Mutations in a minibinder against a Mycoplasmatota DUF1027 domain-containing protein

Target, possibly one domain of the full protein: MIIETQFGNFTLIDQTKDAFDIVKFQERYVPETFDKYDYIVGDVASDLLRIKGFFDNTKEKRNLKTIPDYINETCNFACGYFILKRIK

Starting binder, 89 residues: DEEEEEEEEEEDVDDKEIKEILDEFREILKESPGFKSIEELEFMVEQLKRFYKKAKSKKIRKILKNLLEKAKFYLKIWKALEKSEEEDD

Predicted starting complex, target first:
């Protein structure tokens, strides 16, 4: 599913519990911070959205292969999350 | 390895086999030695399922269940990432 935002277009790769809210995502998005990442992962706990960027390049510390570990550590399988991939 | 440690009530599963699977699985999750090994992760999930069904020790079953849940979650995410690249490319 393609998500069109004022900061670019993304593919919604996965989400749980309807965690993705485009309004909240755009409120949290900071171009200077997130424009460089290829993936953006969000998690929602107690109605609070947190987003974090990940690289496609596996030589970087925060890369796509670390996304599952991040979600597991943050959510413990209990919170809503979403994964976006930037469309270039 | 029958060092008289074999709890025959649960002879279906050997601690040695479980340790080997745990080590292999930790390698995949910690160091990512097989980034393109969805097949290997699927294999690990199937092995964990088999051992979980066979294991009778409460401690061992808890460890296996926890690892199985983690493995299934990782597999789900990796498959979703792969599918997304397939459709984008």
């Amino acid at each position: 599913m393609i998500i069109e935002t004022q900061f670019g277009n993304f593919t919604l790769i996965d989400q749980t519990k309807d965690a993705f809210d485009i309004v909240k995502f755009q409120e949290r998005y900071v171009p200077e911070t997130f424009d460089k990442y290829d993936y953006i992962v969000g998690d929602v706990a107690s109605d609070l959205l947190r987003i974090k960027g990940f690289f496609d390049n596996t030589k970087e510390k925060r890369n796509l292969k670390t996304i599952p570990d991040y979600i597991n550590e943050t959510c413990n399988f209990a919170c809503g999350y979403f994964i976006l991939k930037r469309i270039k | 390895d029958e060092e008289e440690e074999e709890e025959e009530e649960e002879e279906d599963v050997d601690d040695k086999e479980i340790k080997e699977i745990l080590d292999e699985f930790r390698e995949i999750l910690k160091e990512s030695p097989g980034f393109k090994s969805i097949e290997e992760l699927e294999f690990m999930v199937e092995q964990l399922k088999r051992f979980y069904k066979k294991a009778k020790s409460k401690k061992i079953r808890k460890i296996l269940k926890n690892l199985l849940e983690k493995a299934k979650f990782y597999l789900k995410i990796w498959k979703a990432l792969e599918k997304s690249e397939e459709e984008d490319d």

The target site includes a helical stretch (Leu64 to Asp69, Ile71, Asn72), strand residues (Ile13 to Thr16, Tyr39, Tyr81, Ile83, Lys85) and loop residues Asp56 and Phe77. Nothing here is measured: all structures and effects on binding are computed.

Each mutant is made from and compared with the reference, the best design so far. Initially this is the starting binder, which has no reliable modelled pose. Residues belong to the binder unless introduced by "target".

1. What do p.Leu29Thr and p.Trp78Tyr do? Result: They are predicted to improve binding, and this mutant becomes the reference. The binder now adopts a defined pose. Tyr78, in helix 3, lies against target Lys65 and Pro68 and hydrogen-bonds to the former's backbone. Thr29, in helix 1, makes no lasting contact, so tyrosine's ring and hydroxyl are the likelier cause, though neither mutation is tested alone.

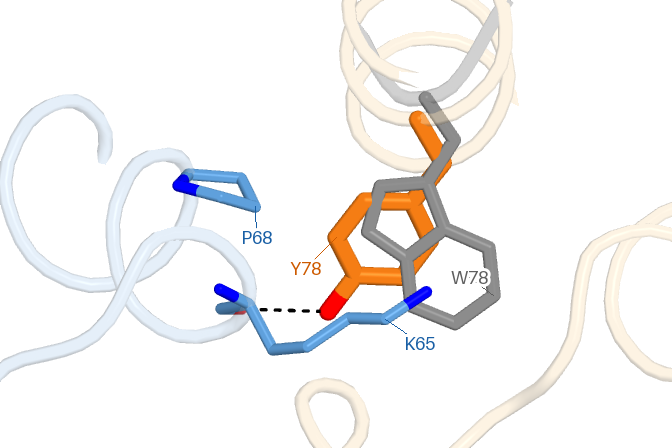
The p.Trp78Tyr mutation, with the old side chain gray, the new one orange, and target Lys65 and Pro68 blue. Each close-up shows one of several predicted models, with close polar atoms joined by dashes; the description keeps to bonds found in a majority of the models.

2. How does a mutant with p.Gly34Ala, p.Ala80Glu and p.Leu81Ala fare? Result: It scores far below the reference and has no reliable pose. In the reference, loop residue Gly34 and helix 3 residue Ala80 only graze the target, whereas Leu81 nestles against target Tyr39, Leu64 and Ile67. Alanine is probably too short to cover that hydrophobic patch, although the other mutations may contribute.

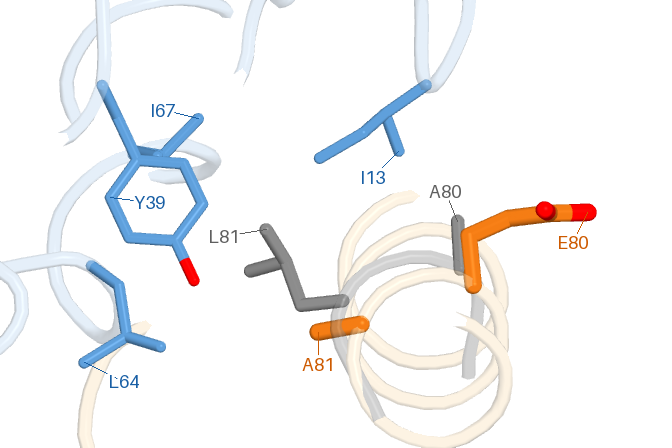
Mutations p.Leu81Ala and p.Ala80Glu, overlaid on the reference pose, with target Ile13, Tyr39, Leu64 and Ile67.

3. What follows from p.Ser84Glu and p.Glu85Ile, late in helix 3? Result: The mutant is a poorer predicted binder, of uncertain placement. Ser84 fits against target Ile13, and its backbone hydrogen-bonds to target Lys85. Ile85 removes a negative charge close to target Asp56, but a bulky, charged Glu84 may cost more than that saves.

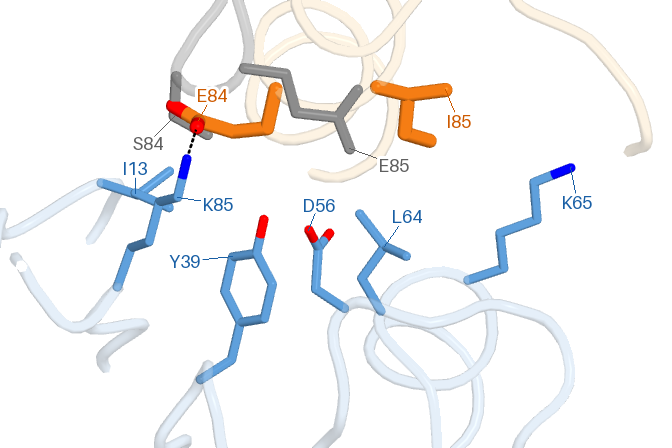
Mutations p.Ser84Glu and p.Glu85Ile with target Ile13, Tyr39, Asp56, Leu64, Lys65 and Lys85.

4. How do p.Phe73Met and p.Glu85Asn compare? Result: The mutant scores about level with the reference, which is retained. Met73, in helix 3, still touches target Pro68 and Ile71 but trades target Phe77 and Tyr81 for target Asn72. Neutral Asn85 avoids repelling target Asp56 and hydrogen-bonds to target Tyr39 and Lys85. A polar gain may offset the lost aromatic packing.

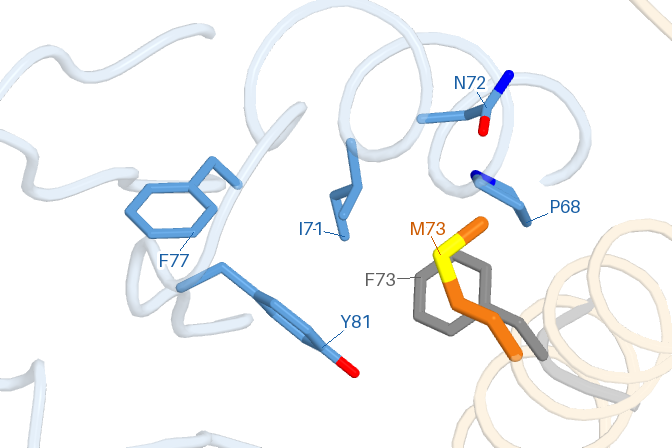
The p.Phe73Met mutation with target Pro68, Ile71, Asn72, Phe77 and Tyr81.

5. What happens with p.Tyr78Phe and p.Leu81Asp? Result: They are predicted to impair binding severely, leaving no dependable pose. Phe78 lacks the hydroxyl to bond with the backbone of target Lys65, and Asp81 would press a charge against target Leu64 and Ile67. Either could explain the loss.

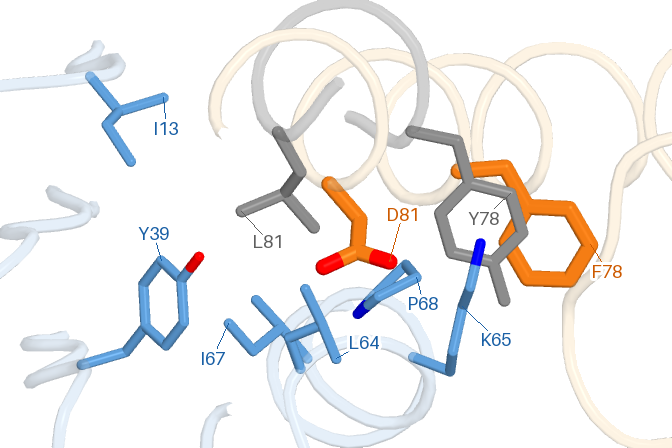
Mutations p.Leu81Asp and p.Tyr78Phe, overlaid on the reference pose, with target Ile13, Tyr39, Leu64, Lys65, Ile67 and Pro68.

6. What about p.Lys19Tyr, p.Leu48Val and p.Leu75Ala, in helices 1, 2 and 3? Result: This is a better predicted binder and the new reference. None of these positions steadily touches the target, before or after. Elsewhere, Glu85 gains a hydrogen bond to target Tyr39, packing against target Leu64 and a salt bridge to target Lys85. The effect seems indirect, and the contacts do not show how it arises.

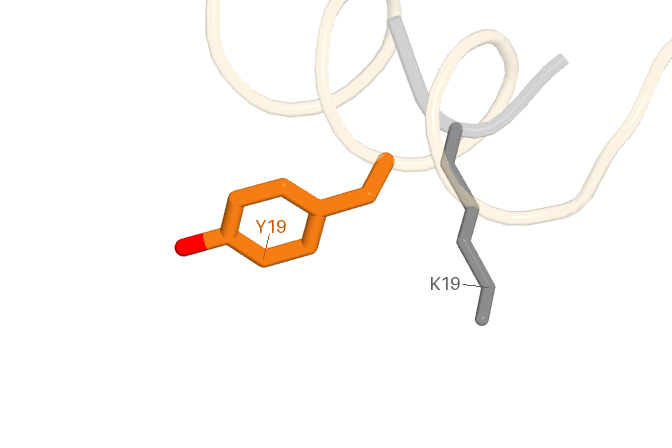
The p.Lys19Tyr mutation, with the old binder overlaid on the new pose and no target residue near enough to draw.

7. How do p.Glu69Tyr and p.Lys76Arg, both in helix 3, affect the design? Result: It scores far below the reference and cannot be placed with confidence. Glu69 rests on target Phe77 in the reference, and Lys76 pairs with target Asp14. Arginine preserves the positive charge, so the bulky, neutral Tyr69 is the stronger suspect.

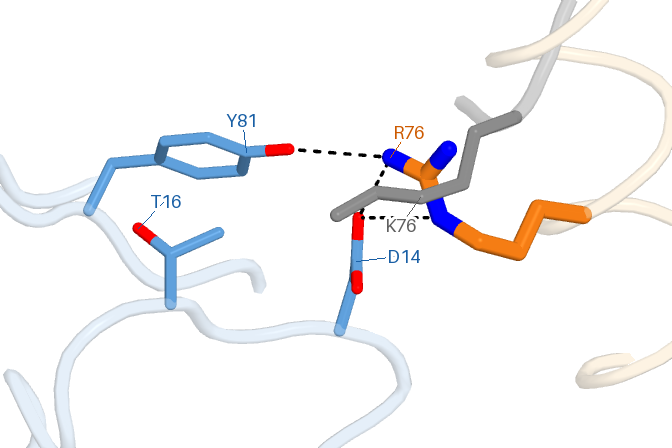
The p.Lys76Arg mutation with target Asp14, Thr16 and Tyr81.

8. What if p.Glu69Tyr comes with p.Leu22Arg and p.Lys30Ala? Result: The mutant is a much poorer predicted binder, again without a settled pose. Leu22 and Lys30, in helix 1, have no regular target contacts to lose. The shared mutation suggests that tyrosine suits position 69 badly, despite the nearby ring of target Phe77.

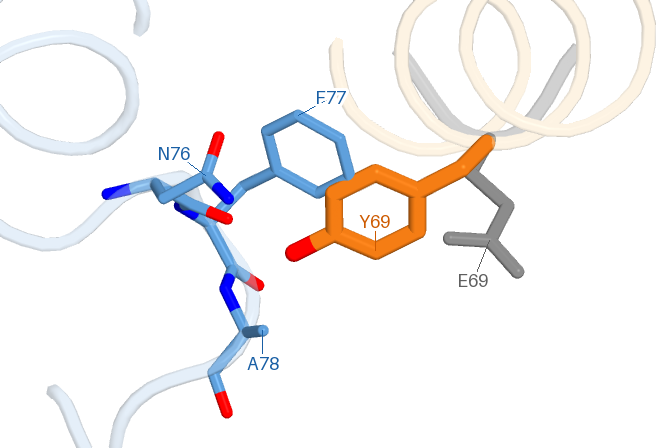
The p.Glu69Tyr mutation, overlaid on the reference pose, with target Asn76, Phe77 and Ala78.

9. What is the effect of p.Phe73Ala and p.Ile77Val? Result: The pair is predicted to impair binding greatly, and the pose becomes uncertain. Phe73 covers target Pro68, Ile71, Phe77 and Tyr81, while Ile77, a helical turn away, meets target Pro68, Tyr81 and Ile83. Shrinking both probably removes too much hydrophobic packing.

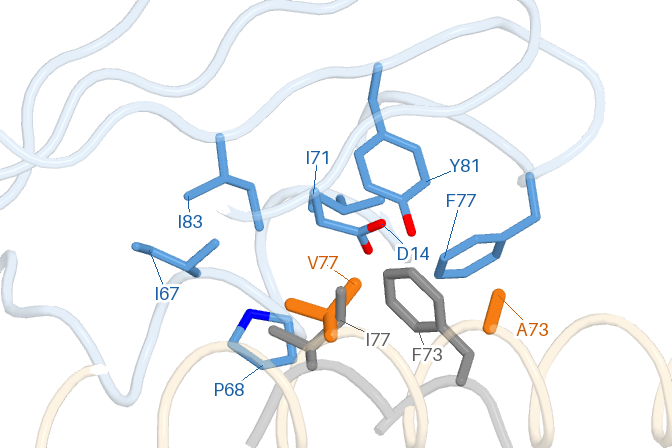
Mutations p.Ile77Val and p.Phe73Ala with target Asp14, Ile67, Pro68, Ile71, Phe77, Tyr81 and Ile83.

10. Where do p.Asp12Asn, p.Tyr74His and p.Ser84Ala leave the design? Result: It scores far below the reference. Loop position 12 stays out of the interface. His74, in helix 3, still touches target Pro68 and hydrogen-bonds to target Asp69, but its smaller ring no longer packs against the latter. Ala84 loses serine's hydrogen bonding to target Lys85. Lys70, Leu81 and Glu85 also lose packing, suggesting a looser fit along the helix.

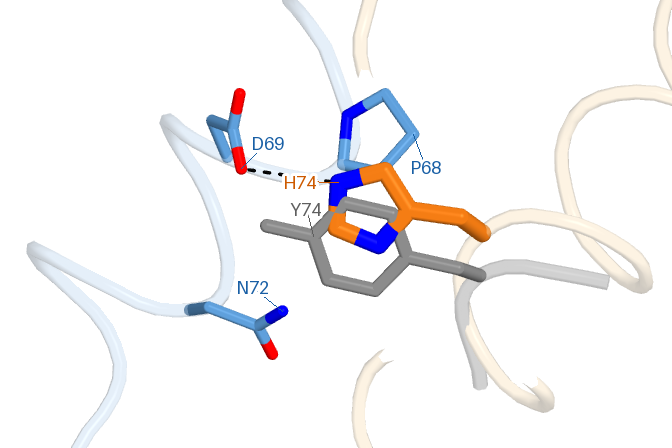
The p.Tyr74His mutation with target Pro68, Asp69 and Asn72.

11. What do p.Lys30Ala and p.Gly34Ser produce? Result: They give a much poorer predicted binder. Position 30 remains off the interface, Ser34 loses glycine's light touch on target Lys65, and Glu85 loses its salt bridge to target Lys85. These changes hardly explain so large a drop. Perhaps the loop needs glycine's backbone flexibility.

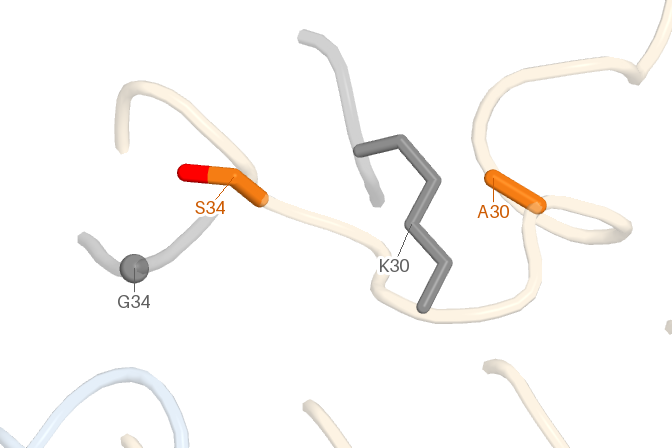
Mutations p.Gly34Ser and p.Lys30Ala, with the old binder overlaid on the new pose and no target residue near enough to draw.

12. How does the design respond to p.Lys70Met and p.Tyr74Leu? Result: It scores far below the reference, with no trustworthy pose. Lys70 leans on target Phe77, which methionine could plausibly do too. Leu74, however, offers neither a flat ring for target Pro68 nor a hydroxyl for target Asp69, making it the likelier cause.

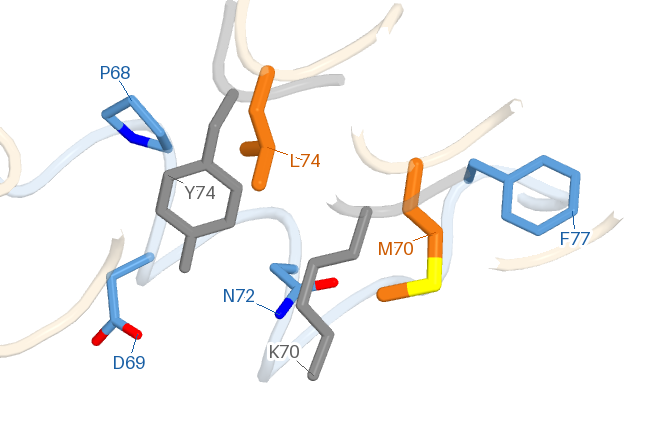
Mutations p.Tyr74Leu and p.Lys70Met with target Pro68, Asp69, Asn72 and Phe77.

13. What comes of p.Tyr74Phe and p.Asp88Glu? Result: They are predicted to impair binding sharply. Phe74 keeps the packing against target Pro68 and Asp69 but loses the hydrogen bond. Near the end of helix 3, the longer Glu88 touches target Lys85 without forming aspartate's salt bridge. Both conservative mutations remove a polar link, and their shares cannot be separated.

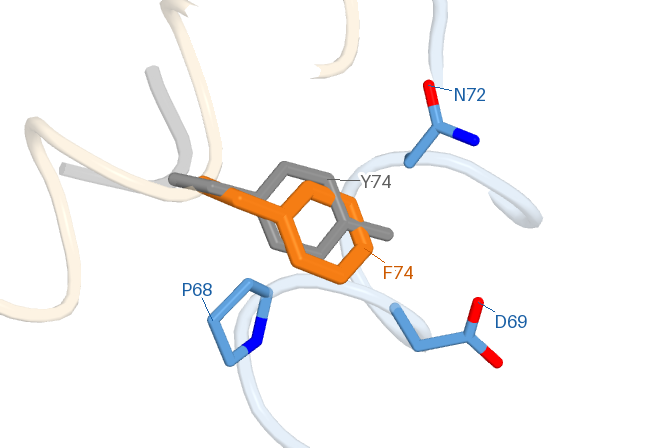
The p.Tyr74Phe mutation with target Pro68, Asp69 and Asn72.

14. How do p.Phe73Tyr, p.Leu81Pro and p.Asp88Ala fare together? Result: The mutant is a far poorer predicted binder and lacks a clear pose. Tyr73 brings a hydroxyl to a largely nonpolar patch, and Ala88 cannot pair with target Lys85. Pro81 gives up leucine's reach and probably distorts helix 3. Any of these could contribute.

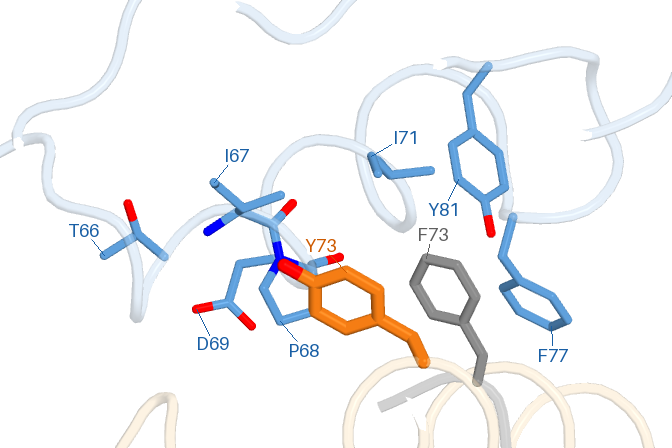
The p.Phe73Tyr mutation, overlaid on the reference pose, with target Thr66, Ile67, Pro68, Asp69, Ile71, Phe77 and Tyr81.

15. What happens with p.Tyr74Glu, p.Leu81Glu and p.Ser84Gly? Result: The mutant scores far below the reference, and its placement is unresolved. Glu74 would face the like charge of target Asp69, and Glu81 the hydrophobic target Leu64 and Ile67. Gly84 has no side chain to lay against target Ile13 and may weaken the helix.

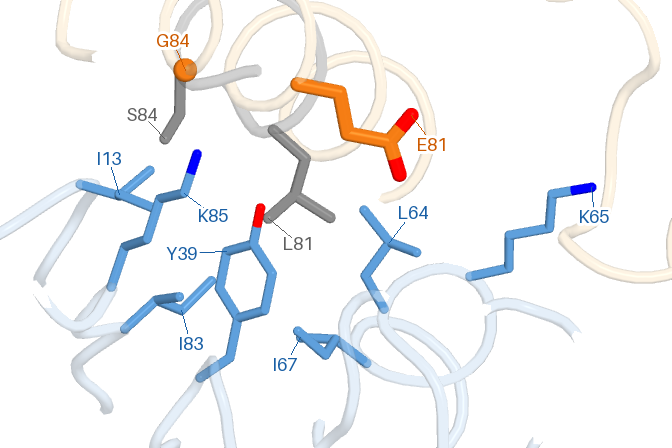
Mutations p.Leu81Glu and p.Ser84Gly, overlaid on the reference pose, with target Ile13, Tyr39, Leu64, Lys65, Ile67, Ile83 and Lys85.

16. What follows from p.Leu22Arg, p.Lys70Ala and p.Lys76Arg? Result: They are predicted to improve binding and pass into the reference. Arg76 keeps the salt bridge to target Asp14 and adds a hydrogen bond to the backbone of target Gln15, a plausible benefit of its broader charged group. Arg22 makes no steady contact, and Ala70 only brushes target Phe77. Tyr74 and Ile77 now reach that ring, while Phe73 leaves target Pro68 and Ile71. Both arginines being tolerated here further implicates Tyr69 in mutants 7 and 8.

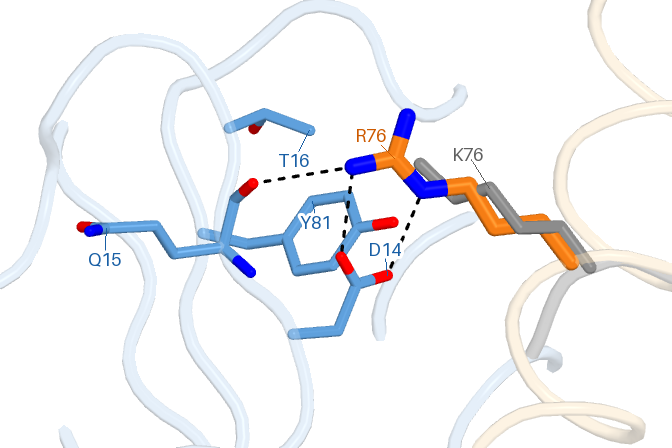
The p.Lys76Arg mutation with target Asp14, Gln15, Thr16 and Tyr81.

17. What do p.Ala70Val, p.Phe73Met and p.Leu81Val do? Result: They make a much poorer predicted binder. Val70 settles onto target Phe77 and Ile77 gains target Ile71, but Met73 loses target Tyr81, Val81 falls short of target Ile67, and Ser32 leaves target Lys65. Since mutant 4 tolerates Met73, the shortened residue 81 is a reasonable suspect, though the backgrounds differ.

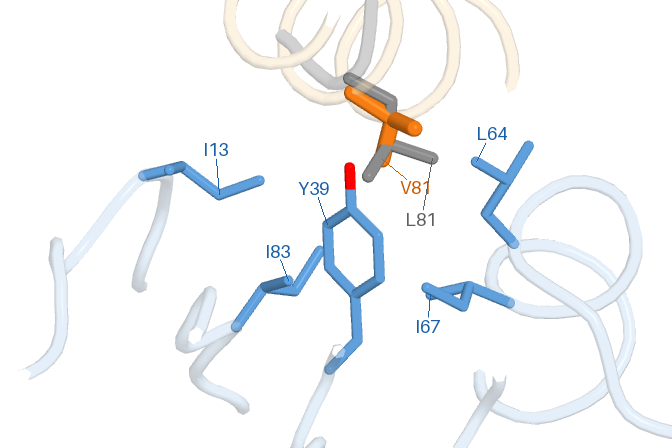
The p.Leu81Val mutation with target Ile13, Tyr39, Leu64, Ile67 and Ile83.

18. How does a mutant with p.Glu31Asn and p.Glu85Lys compare? Result: It scores above the reference and replaces it. Loop position 31 has no stable contact either way. The binder's new Lys85 stays against target Leu64 and turns repulsion from target Asp56 into a salt bridge. That apparently outweighs losing glutamate's links to target Tyr39 and Lys85, along with the side-chain hydrogen bond from Ser84 to target Lys85.

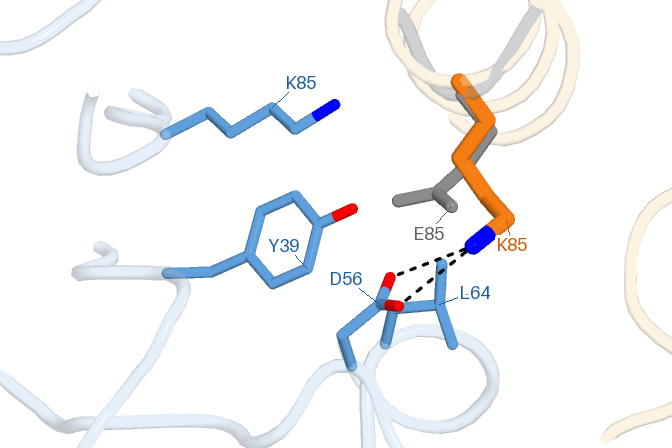
The p.Glu85Lys mutation with target Tyr39, Asp56, Leu64 and Lys85.

Mutant 18 is the best overall, a far better predicted binder than the start, with a confidently modelled interface. It carries p.Lys19Tyr, p.Leu22Arg, p.Leu29Thr, p.Glu31Asn, p.Leu48Val, p.Lys70Ala, p.Leu75Ala, p.Lys76Arg, p.Trp78Tyr and p.Glu85Lys.

Final binder: DEEEEEEEEEEDVDDKEIYEIRDEFREITKNSPGFKSIEELEFMVEQVKRFYKKAKSKKIRKILKNLLEAAKFYARIYKALEKSKEEDD

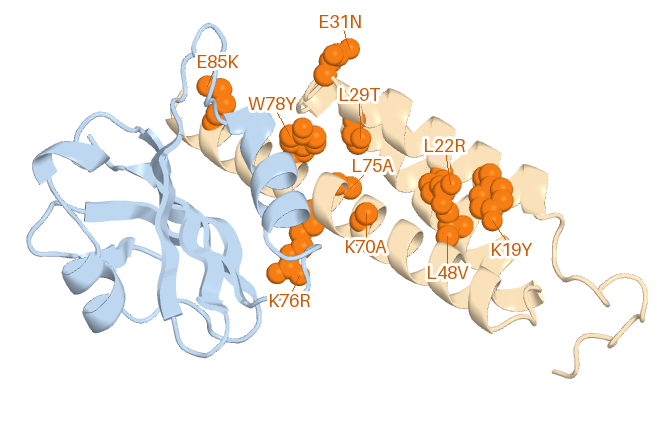
The final complex, with the target pale blue, the binder pale orange, and side chains that differ from the start as orange spheres.

The predictions favor an interface carried by helix 3, aided by loop residue Ser32 against target Lys65, Thr66 and Asp69. Because the mutations come in groups, preferences at single positions are inferences. The center favors large hydrophobic side chains: Phe73 and Ile77 against target Phe77 and Tyr81, and Leu81 against target Tyr39, Leu64 and Ile67. Tyr74 and Tyr78 both lie on target Pro68 and hydrogen-bond to target Asp69 and the backbone of target Lys65, respectively. Around these, the predictions favor a small polar Ser84 and complementary charges: Arg76 for target Asp14, Lys85 for target Asp56, and Asp88 for target Lys85. They disfavor shorter or charged residues or proline at binder position 81, shrinking Phe73 and Ile77 together, replacing Tyr74, introducing Tyr69 and, less clearly, replacing Gly34.